Substitutions in a minibinder against a Cerberus rynchops C-type lectin

The target was a C-type lectin from Cerberus rynchops.

Target sequence: NSCPASWISRNGVCNKLFPDRKTWLEAEMYCRALKPGGHLASLHKDSDSTVLAWYISDHFKGAGHVWIGLRDTNKKRSWKWSDRTSTNYFSWNQGEPNNVQDNENCVHLWAPSGYLKWNDEPCASLHPFICQYKL

Starting binder sequence: ENIYLVLHRQITLLFIQYFPDMEFLEKMAKLQDELEEAVAAGNEEAAAAVFERTLKVAEEAVKKKLQ

Structure prediction before any mutation:
């Protein structure tokens, strides 16, 4: 099988950018509702970062950071992907993570880095987001 | 695909579009995880019980909006 029209394919995963700005949880639940097994994107190696950064830069004409599926669920820098895959890769921007709240922090691809690097941010912030599902 | 999972997603999408509520969405996220586990285990009785809870959470969310 192949990814539907308007979705890109990477390593057996389909991805699509949604320019509508949502909170992290709204975005995650939208991805879940859109496709069986849908989630915000998870990244596990440098090539994932490079492909997604290129895709966003090529297709997204707006400004702003892009939500991915990483969240700190217990305020102890215990970063977990929403799709429950292993947290085995990081691409933090220099000096990150640095935005700590008593609740939870969520992670976006930082636009000034060309979407290659990550920042943490309050989950209530509104950003475009990138969904994924596995073929 | 299991009908409970299909219906869970449809309810979630409806609420995101018309009744966004963060407390509701957090509850739905947990219920979806539980439902997926029950379905993966082939436990139809557990799946049905999780879905009954899903309907109750949705009912409570609608009642909250109508107040």
């Amino acid at each position: 099988n192949s990814c539907p029209a308007s979705w890109i394919s990477r390593n057996g995963v389909c991805n699509k950018l949604f320019p509508d700005r949502k909170t992290w949880l709204e975005a995650e639940m939208y991805c879940r509702a859109l496709k069986p097994g849908g989630h915000l994107a998870s990244l596990h190696k440098d090539s994932d970062s490079t492909v997604l950064a290129w895709y966003i830069s090529d297709h997204f004409k707006g400004a702003g950071h892009v939500w991915i599926g990483l969240r700190d669920t217990n305020k102890k820098r215990s970063w977990k992907w929403s799709d429950r895959t292993s947290t085995n890769y990081f691409s933090w921007n220099q000096g990150e993570p640095n935005n700590v709240q008593d609740n939870e922090n969520c992670v976006h691809l930082w636009a000034p880095s060309g979407y290659l690097k990550w920042n943490d941010e309050p989950c209530a912030s509104l950003h475009p987001f990138i969904c994924q599902y596995k073929l | 695909e299991n009908i409970y999972l299909v219906l869970h997603r449809q309810i979630t999408l409806l609420f995101i579009q018309y009744f966004p509520d963060m407390e509701f969405l957090e509850k739905m996220a947990k219920l979806q995880d539980e439902l997926e586990e029950a379905v993966a285990a082939g436990n139809e009785e557990a799946a049905a019980a999780v879905f009954e809870r899903t309907l109750k959470v949705a009912e409570e969310a609608v009642k909250k909006k109508l107040q």

All structures were predicted, and all effects on binding were computed from the modelled interfaces rather than measured.

(1) L13V scored below the starting design, which served as the first parent sequence and was retained. Leu13, in the binder's first helix, had rested against target Tyr30 and Ala33, whereas the valine mutant could not be placed reliably on the lectin. Valine is shorter and branches next to the backbone, so it may have failed to reach this patch.

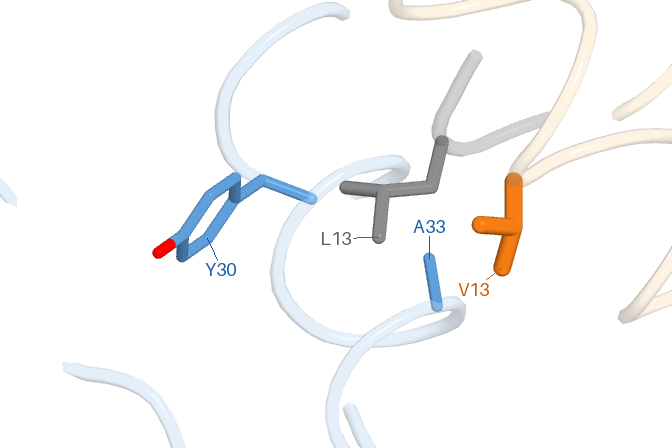
L13V beside target Tyr30 and Ala33, with the old side chain in gray, the new one in orange and target residues in blue. These views use one predicted model apiece and draw its polar contacts as dashes; the text follows the consensus of the predictions, so the two can differ.

(2) R9L was predicted to diminish binding and was not kept. In the parent sequence, Arg9 of the first helix lay against target Ala33 and Pro36. With leucine, no dependable model of the complex emerged. Leucine offers a nonpolar surface but lacks the reach and charged tip of arginine, either of which may have mattered.

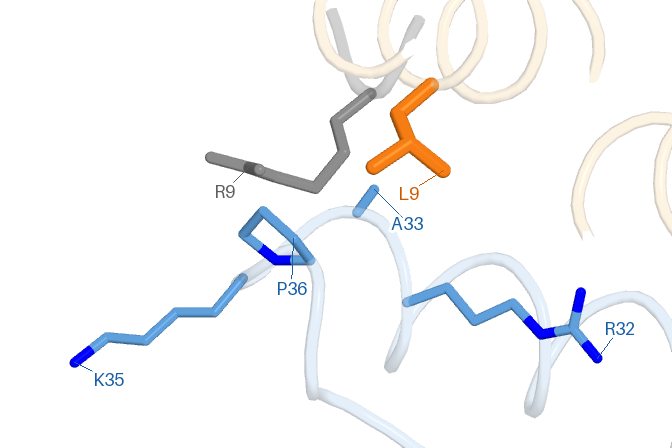
R9L shown with target Arg32, Ala33, Lys35 and Pro36.

(3) The R9F mutant scored below the parent sequence. An aromatic ring replaced the binder arginine that had met target Ala33 and Pro36, and the binding mode became uncertain. Together with the leucine result, this suggested that hydrophobic bulk could not stand in for a long, flexible, basic side chain.

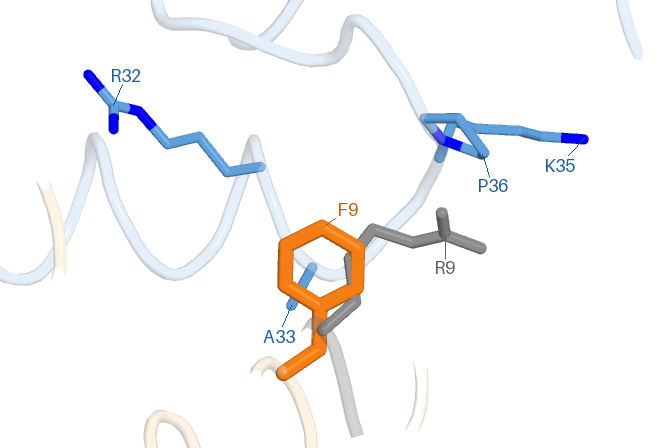
Close-up of R9F near target Arg32, Ala33, Lys35 and Pro36.

(4) Q32W was expected to reduce affinity and was set aside. Gln32, in the binder's second helix, had leaned on target Arg32. Tryptophan can stack against arginine, but the prediction gave no trustworthy arrangement of the two chains; the large indole may have been difficult to accommodate here.

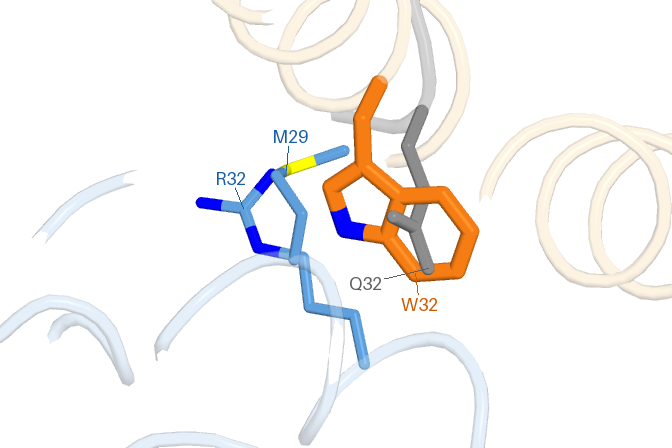
Q32W alongside target Met29 and Arg32.

(5) I16L and Q32H, introduced together, were predicted to boost binding greatly. In the first helix, binder Ile16 had contacted target Met29 and Tyr30, and leucine kept both while also reaching target Glu26. Binder His32 lay against target Arg32, as glutamine had. Leucine's different branching may have improved the fit, and histidine's compact ring may have suited the arginine, but their contributions could not be separated. This mutant became the parent sequence.

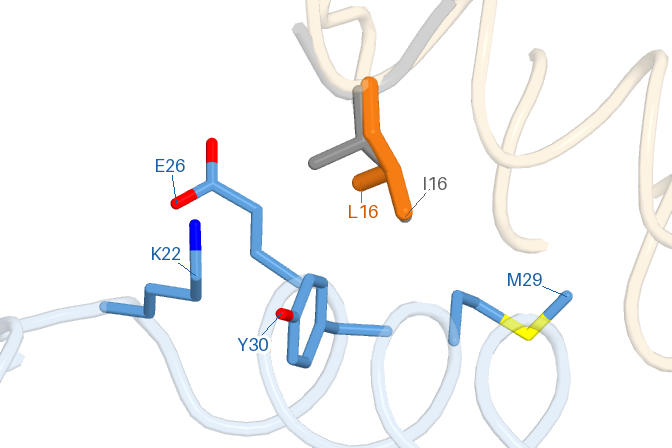
I16L among target Lys22, Glu26, Met29 and Tyr30.

(6) L25P scored far below the parent sequence. Binder Leu25, in the second helix, had nestled against target Leu25, Glu26 and Met29, and the mutant had no well-defined bound position. Proline lacks the amide hydrogen needed for helical hydrogen bonding, so it probably distorted the helix as well as removing a nonpolar anchor.

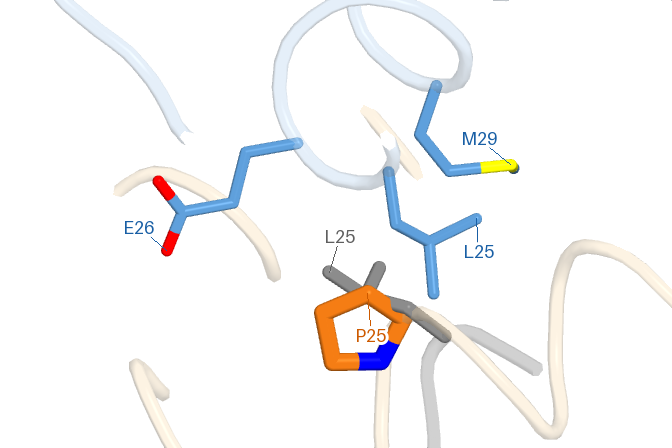
The binder's L25P substitution with target Leu25, Glu26 and Met29.

(7) M22W left predicted affinity essentially unchanged, and the parent sequence was retained. Met22, in the binder's second helix, had touched target Leu25 and Glu26, while tryptophan met only the leucine. Tolerance of both a larger side chain and a lost contact suggested that packing at this position contributed little.

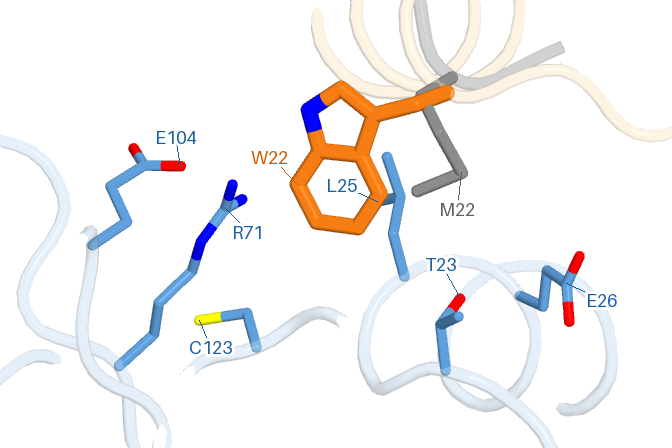
M22W with nearby target residues, including Leu25, Glu26, Arg71 and Glu104.

(8) A29E was expected to enhance affinity substantially. Binder Ala29, in the second helix, had contacted target Met29 and formed a backbone hydrogen bond to target Arg32. Glutamate lay against target Leu25 and Met29 and made salt bridges with target Arg32 and Arg71. The gain plausibly came from matching both features of this site, with methylene groups against the nonpolar residues and a carboxylate reaching the arginines. The substitution was carried forward into the parent sequence.

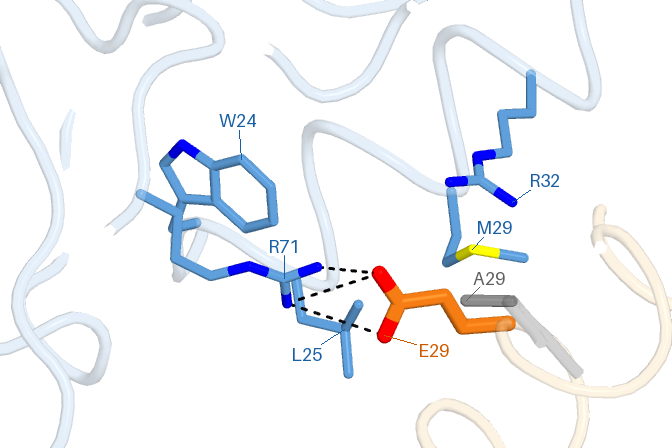
A29E amid target Trp24, Leu25, Met29, Arg32 and Arg71.

(9) The mutant combining E1W and T12V scored below the parent sequence. Glu1, in the binder's N-terminal loop, had contacted target Pro36, but tryptophan found no lasting partner. In the first helix, Thr12 had met target Met29 and Ala33, whereas valine kept only the methionine. The hydrogen bond that binder Arg9 made to the backbone of target Ala33 in the parent sequence also disappeared. Either substitution could have caused the decline.

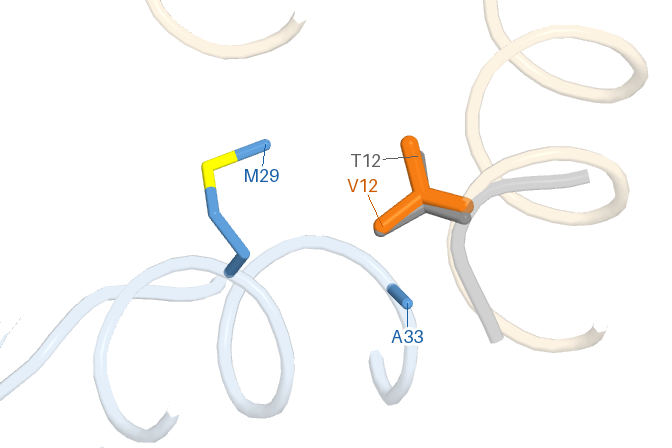
T12V next to target Met29 and Ala33.

(10) R9V together with L16F was predicted to diminish binding sharply. Binder Arg9 had stretched along target Arg32, Ala33, Lys35 and Pro36; valine retained only Arg32 and Ala33 and lost the hydrogen bond to the latter's backbone. Binder Phe16 touched target Glu26 but gave up leucine's contacts with Met29 and Tyr30. Elsewhere, binder Leu13 shifted from target Tyr30 to Met29, binder Thr12 left target Ala33, and binder Glu36 gained packing against target Arg84. The paired substitutions appeared to have unsettled the seating of the first helix.

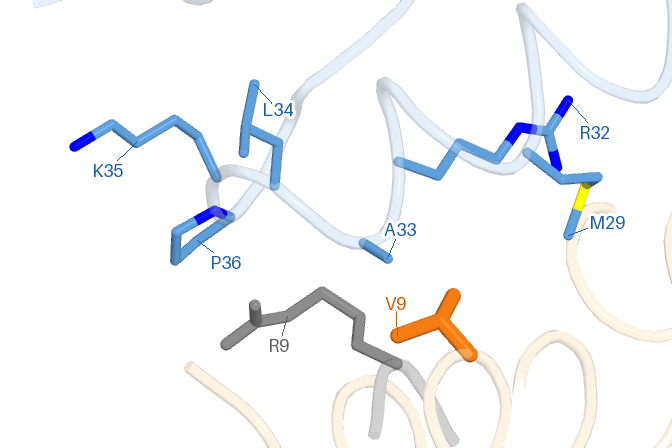
R9V with target Met29 and the stretch from Arg32 to Pro36.

(11) E29D scored far below the parent sequence. Binder Glu29 had bridged target Arg32 and Arg71 while lying against target Leu25 and Met29, but the aspartate mutant yielded no reliable complex. Because aspartate keeps the charge and is one methylene shorter, reach was probably important, although its weaker preference for helices may also have contributed.

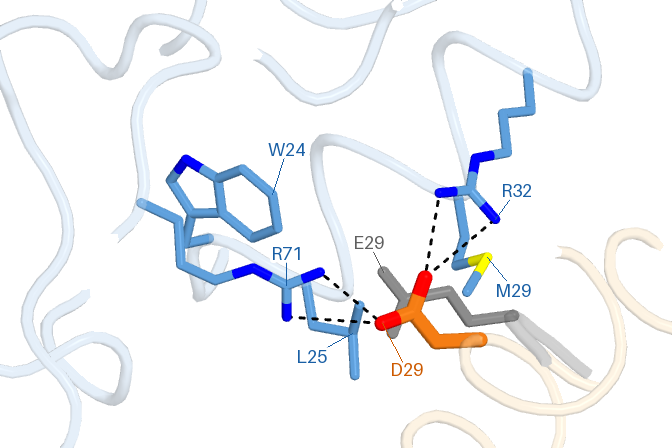
E29D shown with target Trp24, Leu25, Met29, Arg32 and Arg71.

(12) E1R was expected to reduce affinity and was not adopted. Binder Glu1 had rested on target Pro36, whereas arginine made no persistent contact, and binder Arg9 lost its hydrogen bond to the target Ala33 backbone. A positive side chain may have been less suitable near a target loop that includes Lys35, though the contacts showed no direct repulsion.

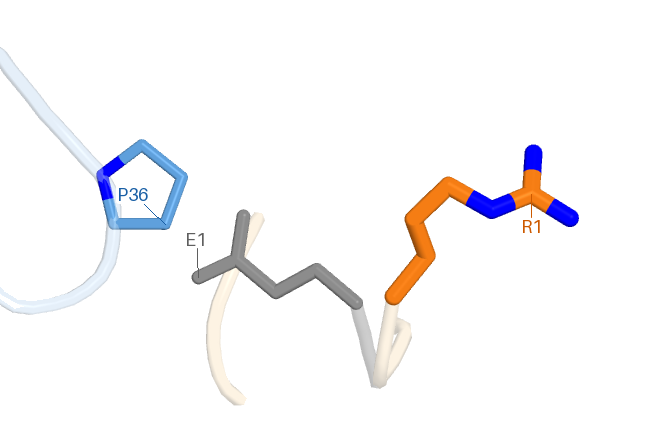
Close-up of E1R and target Pro36.

(13) The R9M and E29F double mutant was predicted to diminish binding markedly. Binder Met9 contacted target Met29, Arg32 and Ala33, but lacked arginine's hydrogen bond and its reach to Lys35 and Pro36. Binder Phe29 spread over target Trp24, Leu25, Glu28, Met29 and Arg32 at the cost of the salt bridges. Binder Thr12, Leu13 and Leu16 parted from target Ala33, Tyr30 and Glu26, respectively, while binder Glu36 settled against target Arg84. The new packing apparently could not offset these losses, although neither substitution was tested alone.

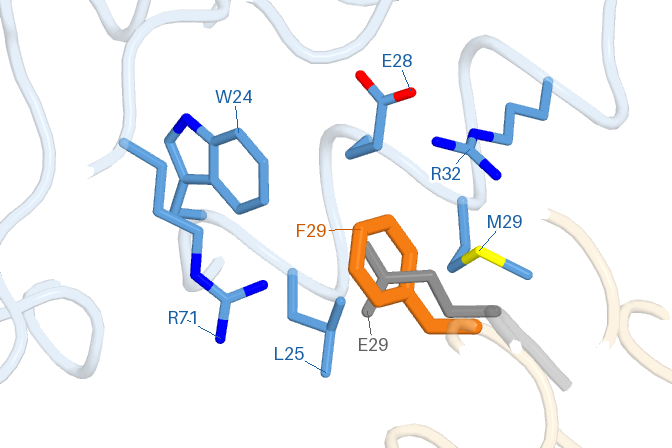
E29F among target Trp24, Leu25, Glu28, Met29, Arg32 and Arg71.

(14) E1D scored about level with the parent sequence, which was kept. Aspartate only grazed target Pro36, where binder Glu1 had rested, and the hydrogen bond from binder Arg9 to target Ala33 was again absent. Losing that bond was therefore unlikely to explain the earlier declines by itself. The variants at binder position 1 were consistent with a preference for an acidic residue.

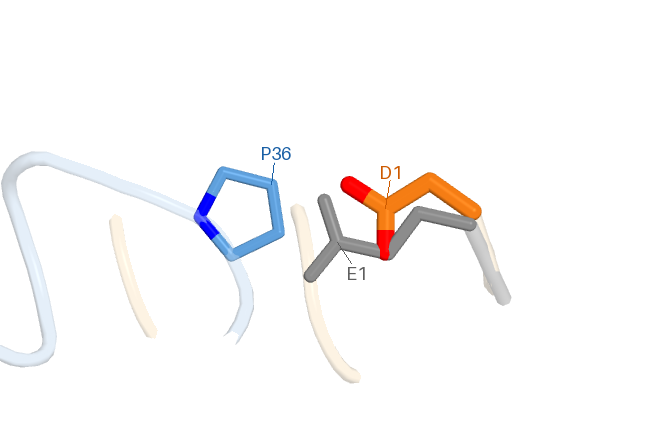
E1D viewed with target Pro36.

(15) M22Q was expected to enhance affinity and was incorporated into the parent sequence. Binder Met22 had lain against target Leu25 and Glu26, whereas glutamine merely brushed the leucine, so the contacts did not explain the gain. Since methionine and tryptophan had performed alike, one possibility was that this peripheral position was better served by a polar side chain compatible with solvent.

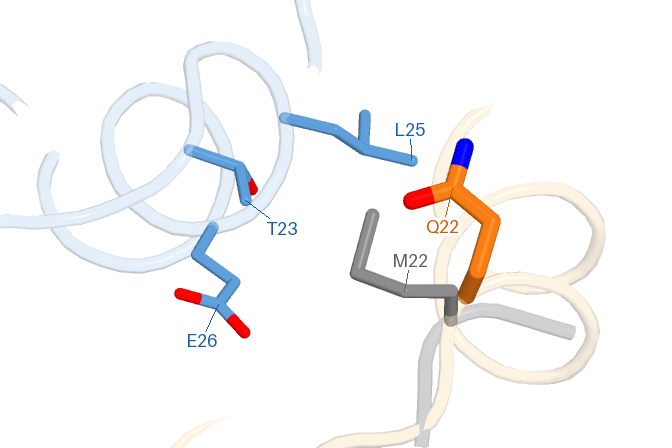
M22Q near target Thr23, Leu25 and Glu26.

(16) The H32D mutant scored below the parent sequence. Binder His32 had both packed against and hydrogen-bonded to target Arg32; aspartate formed a salt bridge with it and touched target Met29. However, binder Arg9 lost its contact with target Pro36 and its hydrogen bond to target Ala33, and binder Thr12 separated from that alanine. The new charge pair may have come at the expense of the first helix's fit.

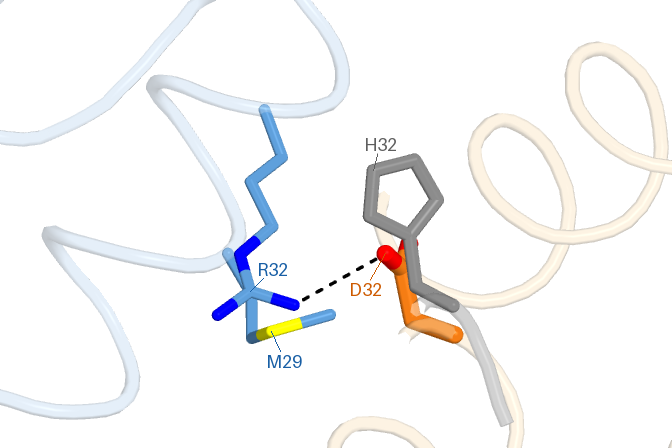
H32D beside target Met29 and Arg32.

(17) L16W combined with L25K was expected to reduce affinity severely. Binder Leu16 had covered target Glu26, Met29 and Tyr30, and binder Leu25 had met target Leu25, Glu26 and Met29. The mutant could not be positioned with confidence. Tryptophan may have crowded the interface, and lysine may have brought a charge into nonpolar packing, but their effects were not isolated.

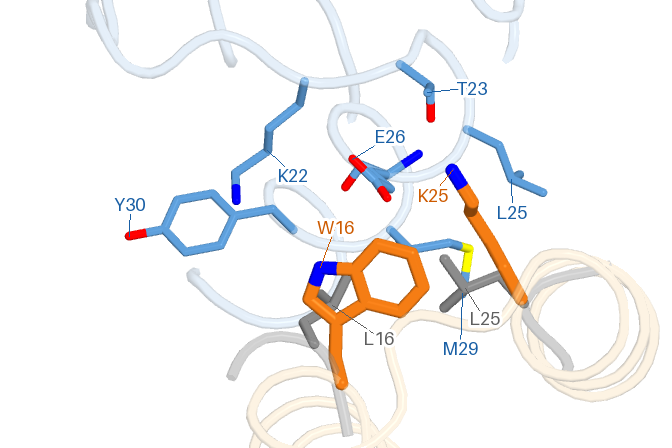
L16W and L25K laid onto the pose of the parent sequence, with target Lys22, Thr23, Leu25, Glu26, Met29 and Tyr30.

The best design overall was mutant 15, which carried I16L, M22Q, A29E and Q32H. It scored far above the starting design, and its interface was predicted with confidence.

Final binder sequence: ENIYLVLHRQITLLFLQYFPDQEFLEKMEKLHDELEEAVAAGNEEAAAAVFERTLKVAEEAVKKKLQ

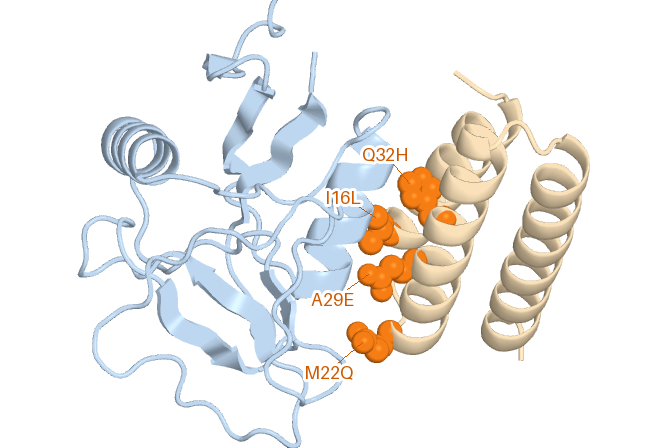
The whole final complex, with the target in pale blue, the binder in pale orange and side chains that differ from the start as orange spheres.

Taken together, the predictions favored two binder helices covering target Leu25, Met29, Tyr30 and Ala33 with medium-sized side chains. Leucines at binder positions 13, 16 and 25 supplied much of this packing, supported by Thr12. Arginine was preferred at binder position 9, where it extended to the target loop at Lys35 and Pro36; every mutant with a hydrophobic replacement there scored lower.

Beside this patch, the models favored acidic residues able to reach the target's arginines. Glutamate at binder position 29, paired with target Arg32 and Arg71, gave the largest predicted gain traceable to one substitution, and the unchanged binder Asp33 bridged target Arg32 and Arg84. At binder position 32, histidine was preferred to aspartate, so an extra salt bridge did not guarantee improvement. At the margins, the predictions favored glutamine at binder position 22 and an acidic residue at position 1.

The predictions argued against shortening binder residues 13 or 29, placing proline at 25, or placing tryptophan at 32. Aromatic residues at binder positions 16 or 29 and lysine at 25 also appeared best avoided, although that evidence came only from double mutants.